The target is a putative pterin-4-alpha-carbinolamine dehydratase from Actinomycetes.

Target sequence: MGLLDDDRITAALTELDGWQRDGDAIAKTFTFSSFGAAMAFMAAAAPRIDEMDHHPEWSNVYDRVTVRLSSHDAGGITERDVTLATVLEQVSGTVP

Starting nanobody, numbered sequentially along the chain: QVQLQESGGGLVQAGGSLRLSCTTSGFASSLLVHSWFRQAPGEEREFVGAINGFLDLTDYADSVEGRFTISRDNAKNTFYLQMNSLKTEDTAVYYCARGALVNDRDLRGARFDVWGQGTQVTVSS

A model of the two together, with the target as the first chain:
């Protein structure tokens, strides 16, 4: 799949609470109840990410996980980035 | 927690029509895959059809193609299965499910991790 045009990106972001466009990526910072919960989120997401074979650029500081999604091979935002965002939203809902 | 609730099941004569509803809560619905499955007594659960509104895609099992239609109403967080030209072999418990894509545009291969409780459809001859 190729790059999403601006209208498609905007449409996706209206359905992804807390996600914003950051240049050639979409990004969100997830905040959890504790460091342990943040680690549980990343651990629960890992097998879903492996299954998709599409990996985020992400980091953890204390109770937060900052996620940046982009498709390097396409040079921007694709359907796969939107799909991964929805996977991460689903996983985040399973962690306190 | 996200929940799915089916409604609209019942008894209908062969050749008739029935519309099932699946109401979902929580997270953005057009970006996810919403699907219907069914299970007759003594059989494995089988895929019926799926929709993803963001990709504007649908997929149907061969056994229901042309007779069943999946649609959505974003304003009500509700998905429908319109079942026409019903046959006795359509008798089953129907489940709605929700999941995320794994492979691009492969709705049938989505990872369905939220399921409804099921609604009985009985087609009499």
């Amino acid at each position: 799949m190729g790059l999403l045009d601006d209208d498609r990106i905007t449409a996706a972001l209206t359905e992804l609470d807390g996600w914003q466009r950051d240049g050639d990526a979409i990004a969100k910072t997830f905040t959890f109840s504790s460091f342990g919960a943040a680690m549980a989120f990343m651990a629960a997401a890992a097998p879903r990410i492996d299954e998709m074979d599409h990996h985020p650029e992400w980091s953890n500081v204390y109770d937060r996980v900052t996620v940046r999604l982009s498709s390097h091979d396409a040079g921007g935002i694709t359907e796969r980035d939107v799909t991964l965002a929805t996977v991460l939203e689903q996983v985040s809902g399973t962690v306190p | 927690q996200v929940q799915l609730q089916e409604s609209g099941g019942g008894l209908v004569q062969a050749g008739g029509s029935l519309r099932l509803s699946c109401t979902t809560s929580g997270f953005a619905s057009s970006l996810l895959v919403h699907s219907w499955f069914r299970q007759a007594p003594g059989e494995e659960r089988e895929f019926v059809g799926a929709i993803n509104g963001f990709l504007d895609l649908t997929d149907y099992a061969d056994s229901v193609e042309g007779r069943f239609t999946i649609s959505r109403d974003n304003a009500k967080n509700t998905f429908y299965l319109q079942m026409n030209s019903l046959k006795t072999e359509d008798t089953a418990v129907y489940y709605c499910a929700r999941g995320a894509l794994v492979n691009d545009r492969d709705l049938r291969g989505a990872r369905f991790d939220v399921w409804g409780q099921g609604t009985q459809v009985t087609v009499s001859s």

All structures and outcomes here come from computed predictions of the interface, not from measurements.

## Design 1: A28N/D104F

Binder A28 in CDR1 grazes target E15, while D104 in CDR3 touches target M1 and forms a salt bridge with R80. Which is predicted to bind more tightly, A28N/D104F or the starting nanobody?

Prediction: The starting nanobody, which remains the current lead. N28 finds no steady partner, and F104 rests against target E79. Losing the salt bridge may contribute, though the two edits cannot be separated.

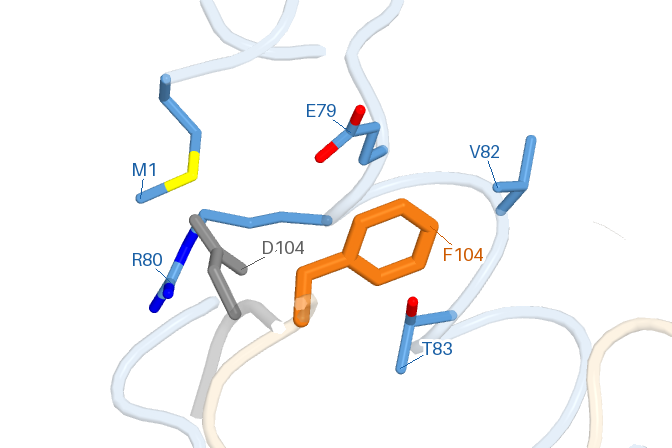
D104F near target M1, E79 and R80, with the old side chain gray, the new one orange and target residues blue. Throughout, dashed lines are the polar contacts of just the one model drawn; some don't hold up in repeat predictions, and the text doesn't count them.

## Design 2: F54Q/D104W

Binder F54 in CDR2 lies against target R8, A12 and V82, and D104 pairs with target R80. What affinity change is expected for F54Q/D104W?

Prediction: A large decrease. No reliable pose emerges. A polar glutamine probably suits the greasy A12/V82 surface poorly, and tryptophan cannot replace aspartate's charge.

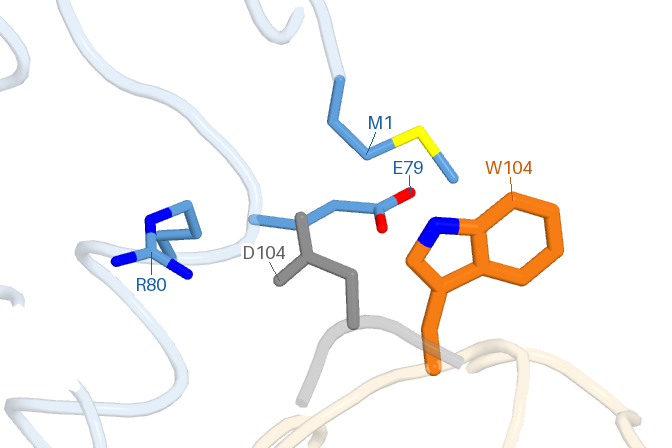
D104W laid onto the earlier design's pose, beside target M1, E79 and R80.

## Design 3: F27Y/A100Q

Binder F27 in CDR1 brushes target E15, and A100 in CDR3 skims target R48, T86, V87 and Q90. Does predicted binding go down after F27Y/A100Q?

Prediction: No, it stays about level, and neither edit is kept. Y27 has no steady contact. Q100 hydrogen-bonds to target R48 and the T86 backbone and meets V87 and Q90, while binder D104 leaves target M1. Gains and losses may cancel.

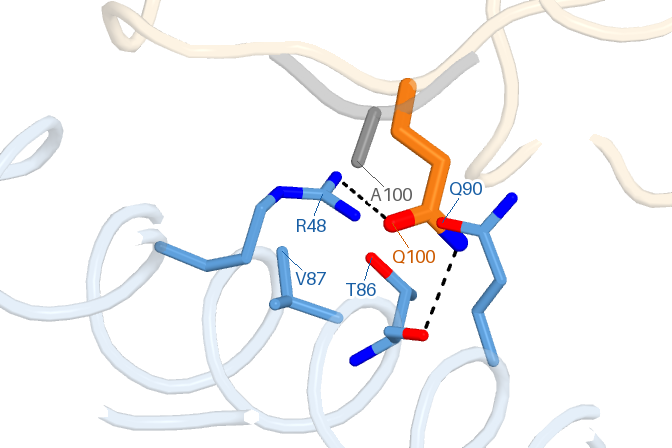
A100Q among target R48, T86, V87 and Q90.

## Design 4: V102I/R111F

In the binder's CDR3, V102 touches target E51, and R111 forms a salt bridge with E51 but sits against the target's positive R48. Does V102I/R111F or the current lead have tighter predicted binding?

Prediction: The variant, which becomes the current lead. I102 reaches target R48, E51 and M52. F111 lies against target R48 and Q90, with a backbone hydrogen bond to Q90. Broader packing and relief from charge repulsion probably outweigh the lost salt bridge.

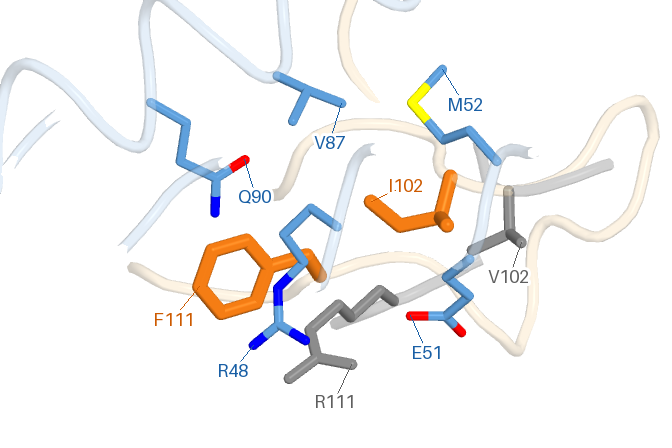
V102I and R111F beside target R48, E51, M52 and Q90.

## Design 5: F54L/F111R

Binder F54 covers target R8, A12, E79 and V82, while F111 meets target R48 and Q90. How is F54L/F111R expected to change affinity?

Prediction: It falls sharply. The pose shifts, L54 loses the packing against target R8 and A12, and R111 again sits near R48. Reduced coverage and renewed repulsion may both count.

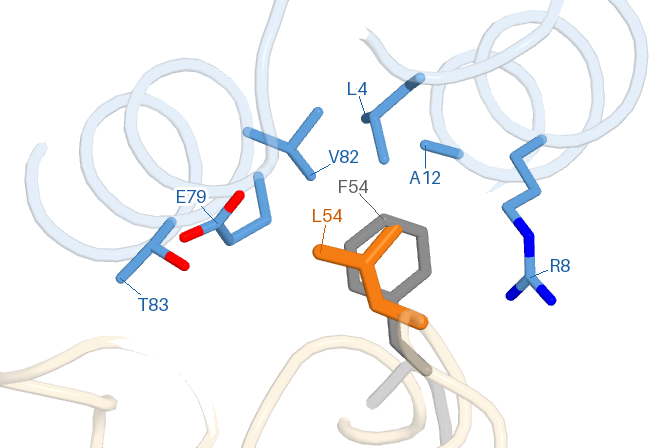
F54L near target R8, A12, E79 and V82.

## Design 6: N103Y/F111K

Binder N103 in CDR3 hardly reaches target E51 and M52, and F111 rests on target R48 and Q90. Is binding predicted to weaken after N103Y/F111K?

Prediction: Yes, it weakens. Y103 touches target E51. K111 forms a salt bridge with E51 but loses the packing against Q90, suggesting that a charge pair here is a poor substitute for the ring.

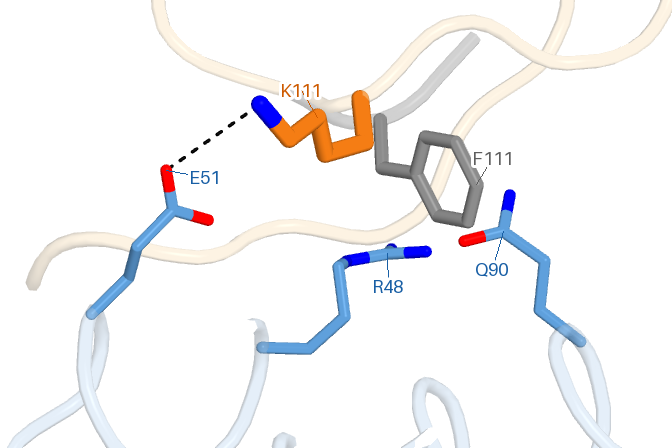
F111K beside target R48, E51 and Q90.

## Design 7: L31S/L55V

Binder L31 in CDR1 nestles among target A12, E15, L16, V82 and T86, and L55 in CDR2 touches target E79. Which is modelled to bind better, L31S/L55V or the current lead?

Prediction: The current lead, by far. The variant cannot be placed reliably. Small, polar serine probably leaves a hydrophobic patch unfilled, though shortening residue 55 may also matter.

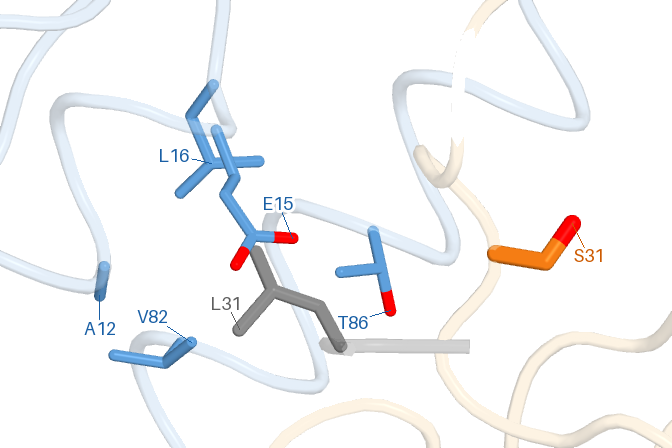
L31S laid onto the earlier design's pose, among target A12, L16 and V82.

## Design 8: D104G/F111R

In the current lead, D104 touches target M1, and F111 contacts target R48 and Q90. What is the expected effect of D104G/F111R on affinity?

Prediction: A decrease. G104 makes no lasting contact, and R111 regains the salt bridge to target E51 but gives up Q90. Repulsion from target R48 and a more flexible loop are plausible causes.

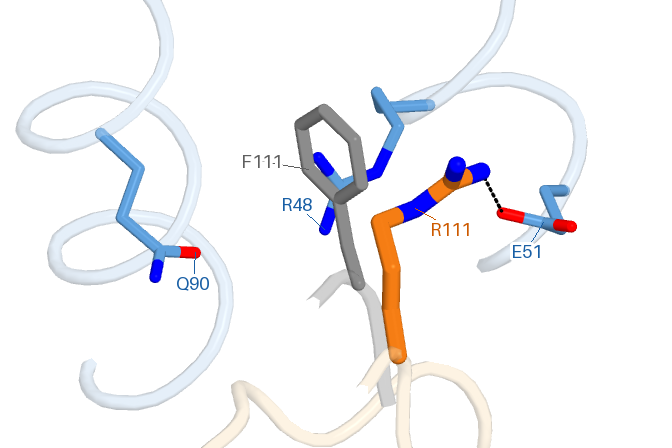
F111R near target R48, E51 and Q90.

## Design 9: L31G/A100F

Binder L31 fills the patch around target L16, while A100 sits against target T86, V87 and Q90. Does modelled binding drop with L31G/A100F?

Prediction: Yes, steeply. There is no dependable pose to inspect. Glycine removes the hydrophobic side chain at 31, and phenylalanine may be too bulky at 100.

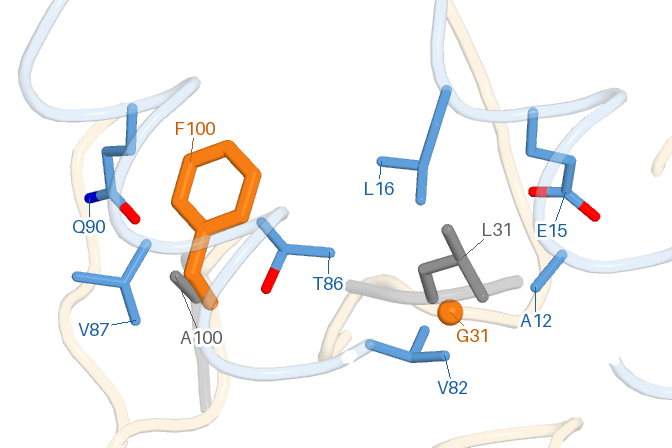
L31G and A100F laid onto the earlier design's pose, near target L16, V82, V87 and Q90.

## Design 10: L31F/F54I

Binder L31 and F54 both contact target A12 and V82. Between L31F/F54I and the current lead, which has the higher predicted affinity?

Prediction: The current lead, by a wide margin. The variant's placement is uncertain. Both positions stay hydrophobic, so shape probably matters as well as greasiness.

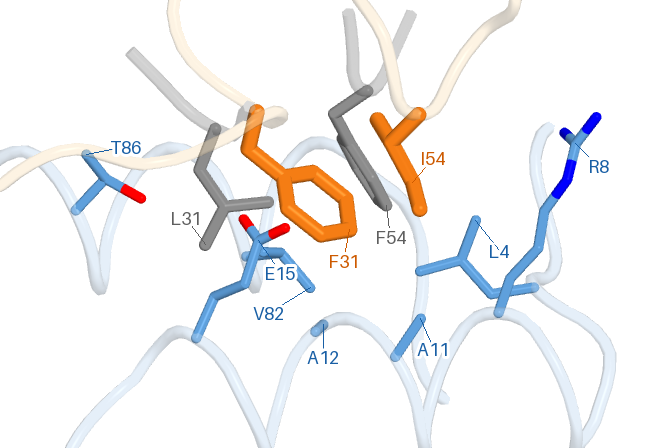
L31F and F54I beside target R8, A12, E15 and V82.

## Design 11: I102Y/F111N

Binder I102 touches target R48, E51 and M52, and F111 meets target R48 and Q90. What happens to expected affinity with I102Y/F111N?

Prediction: It drops greatly. Y102 loses target M52, and N111 keeps only R48. Neither edit adds a charge, which suggests that packing in this region matters in its own right.

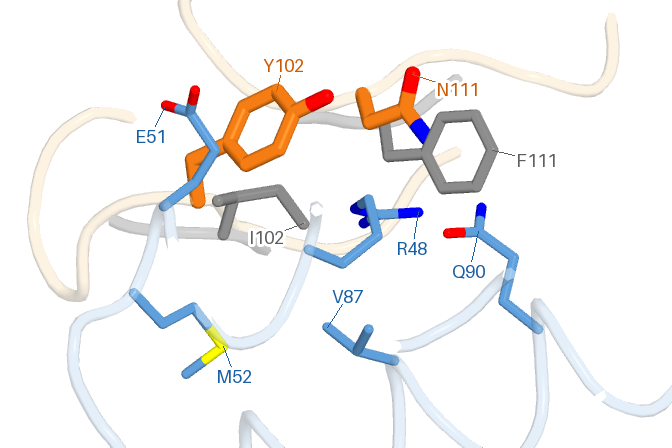
I102Y and F111N near target R48, E51, M52 and Q90.

## Design 12: A100V/N103R

Binder A100 contacts target T86, V87 and Q90, while N103 grazes target E51 and M52. Is binding expected to go down after A100V/N103R?

Prediction: No, it goes up, and both edits join the current lead. V100 keeps the same neighbours, R103 only brushes target E51, and backbone hydrogen bonds to target Q90 are lost. The contacts do not explain the gain, though valine may fill the space better.

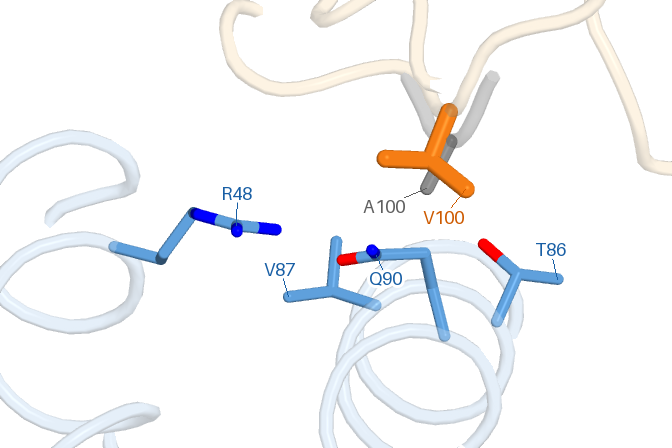
A100V among target T86, V87 and Q90.

## Design 13: A28L/L32Y

Neither A28 nor L32, both in CDR1, steadily contacts the target in the current lead. Which is predicted to bind more tightly, A28L/L32Y or that lead?

Prediction: The variant, which takes over as the current lead. L28 still has no steady partner, but Y32 reaches target T86, and binder I102 picks up target M52. The larger ring plausibly extends the interface, although an indirect effect of L28 is possible.

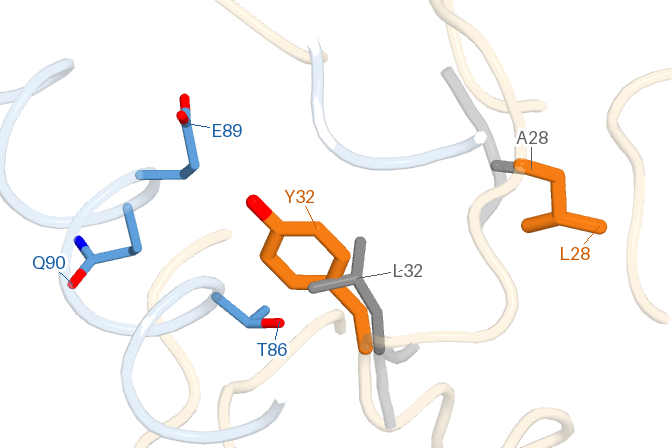
A28L and L32Y with target T86, E89 and Q90.

## Design 14: S30T/L31A

Binder S30 in CDR1 hydrogen-bonds to target E15, and L31 lies among target A12, E15, L16 and V82. What affinity change is predicted for S30T/L31A?

Prediction: A large loss, with no trustworthy pose. Alanine is probably too short for the patch, and threonine's extra methyl could disturb the bonds to E15.

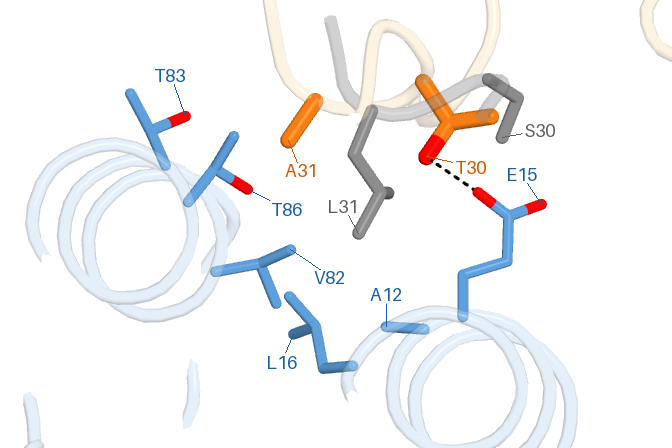
S30T and L31A near target A12, E15, L16 and V82.

## Design 15: R105Y/F111R

Binder R105 in CDR3 forms a salt bridge with target E79, and F111 leans on target R48. Does computed binding weaken after R105Y/F111R?

Prediction: Yes, greatly. Y105 touches target M1 and hydrogen-bonds to E79, while R111 pairs with target E51 close to R48. Losing the charge pair at 105 probably compounds the repulsion at 111.

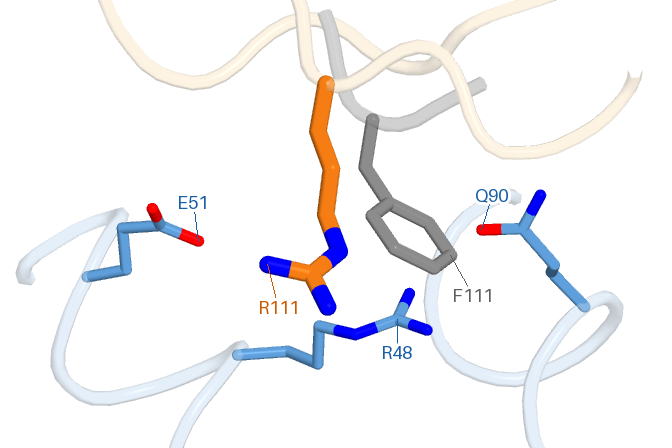
F111R alongside target R48, E51 and Q90.

## Design 16: L101N/D104E

Binder L101 in CDR3 rests on target T83, and D104 touches target M1 and pairs with R80. Is L101N/D104E or the current lead expected to bind better?

Prediction: The current lead. N101 only skims target T83 and V87. E104 touches target R80 without a salt bridge and approaches the negative E79. Its extra length may misplace the charge, on top of the packing lost at 101.

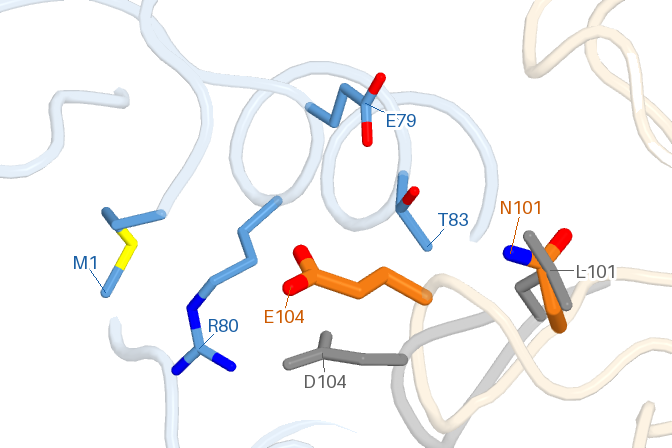
L101N and D104E near target E79, R80 and T83.

## Design 17: L31I/Y32N

Binder L31 contacts target A12, E15, L16 and V82, and Y32 lies against target T86. How does expected affinity change with L31I/Y32N?

Prediction: It decreases sharply. I31 keeps target L16 and V82 and adds T86 and a backbone hydrogen bond to E15, but loses packing against A12 and E15. N32 has no stable contact. Altered branching and the missing ring may both contribute.

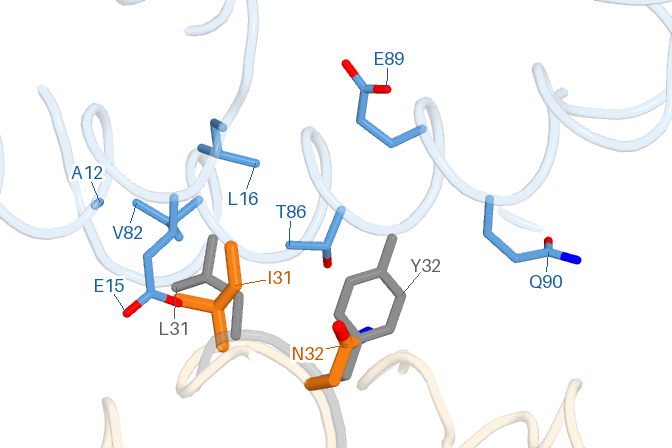
L31I and Y32N among target A12, E15, L16, V82 and T86.

## What the predictions favor

The best design overall is Design 13, which carries A28L/L32Y/A100V/V102I/N103R/R111F. It ranks far above the start in predicted binding, and its interface is modelled with confidence.

Final sequence: QVQLQESGGGLVQAGGSLRLSCTTSGFLSSLYVHSWFRQAPGEEREFVGAINGFLDLTDYADSVEGRFTISRDNAKNTFYLQMNSLKTEDTAVYYCARGVLIRDRDLRGAFFDVWGQGTQVTVSS

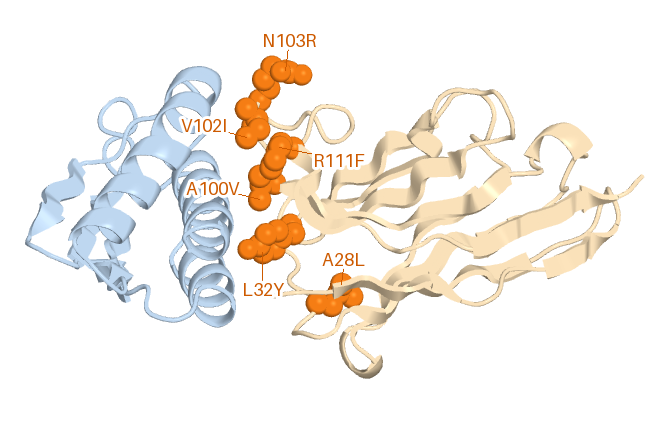
The final complex, with the target pale blue, the binder pale orange and side chains that differ from the start as orange spheres.

The predictions favor binder L31 and F54 over the target's hydrophobic patch around A12 and V82, flanked by S30 bonding to target E15 and Y32 resting on target T86. In CDR3 they favor aliphatic side chains: V100 against target V87, L101 against T83 and I102 against M52. Beside target R48, they prefer the uncharged ring of binder F111. Three salt bridges complete the final model, joining binder R103, D104 and R105 to target E51, R80 and E79, respectively.

Because the edits come in pairs, these preferences for single positions are inferences. The predictions argue against shrinking or reshaping binder L31, removing the ring at 54, replacing D104 or R105, and putting a positive or small polar side chain at 111. A positive residue there is disfavored even though it gains a salt bridge.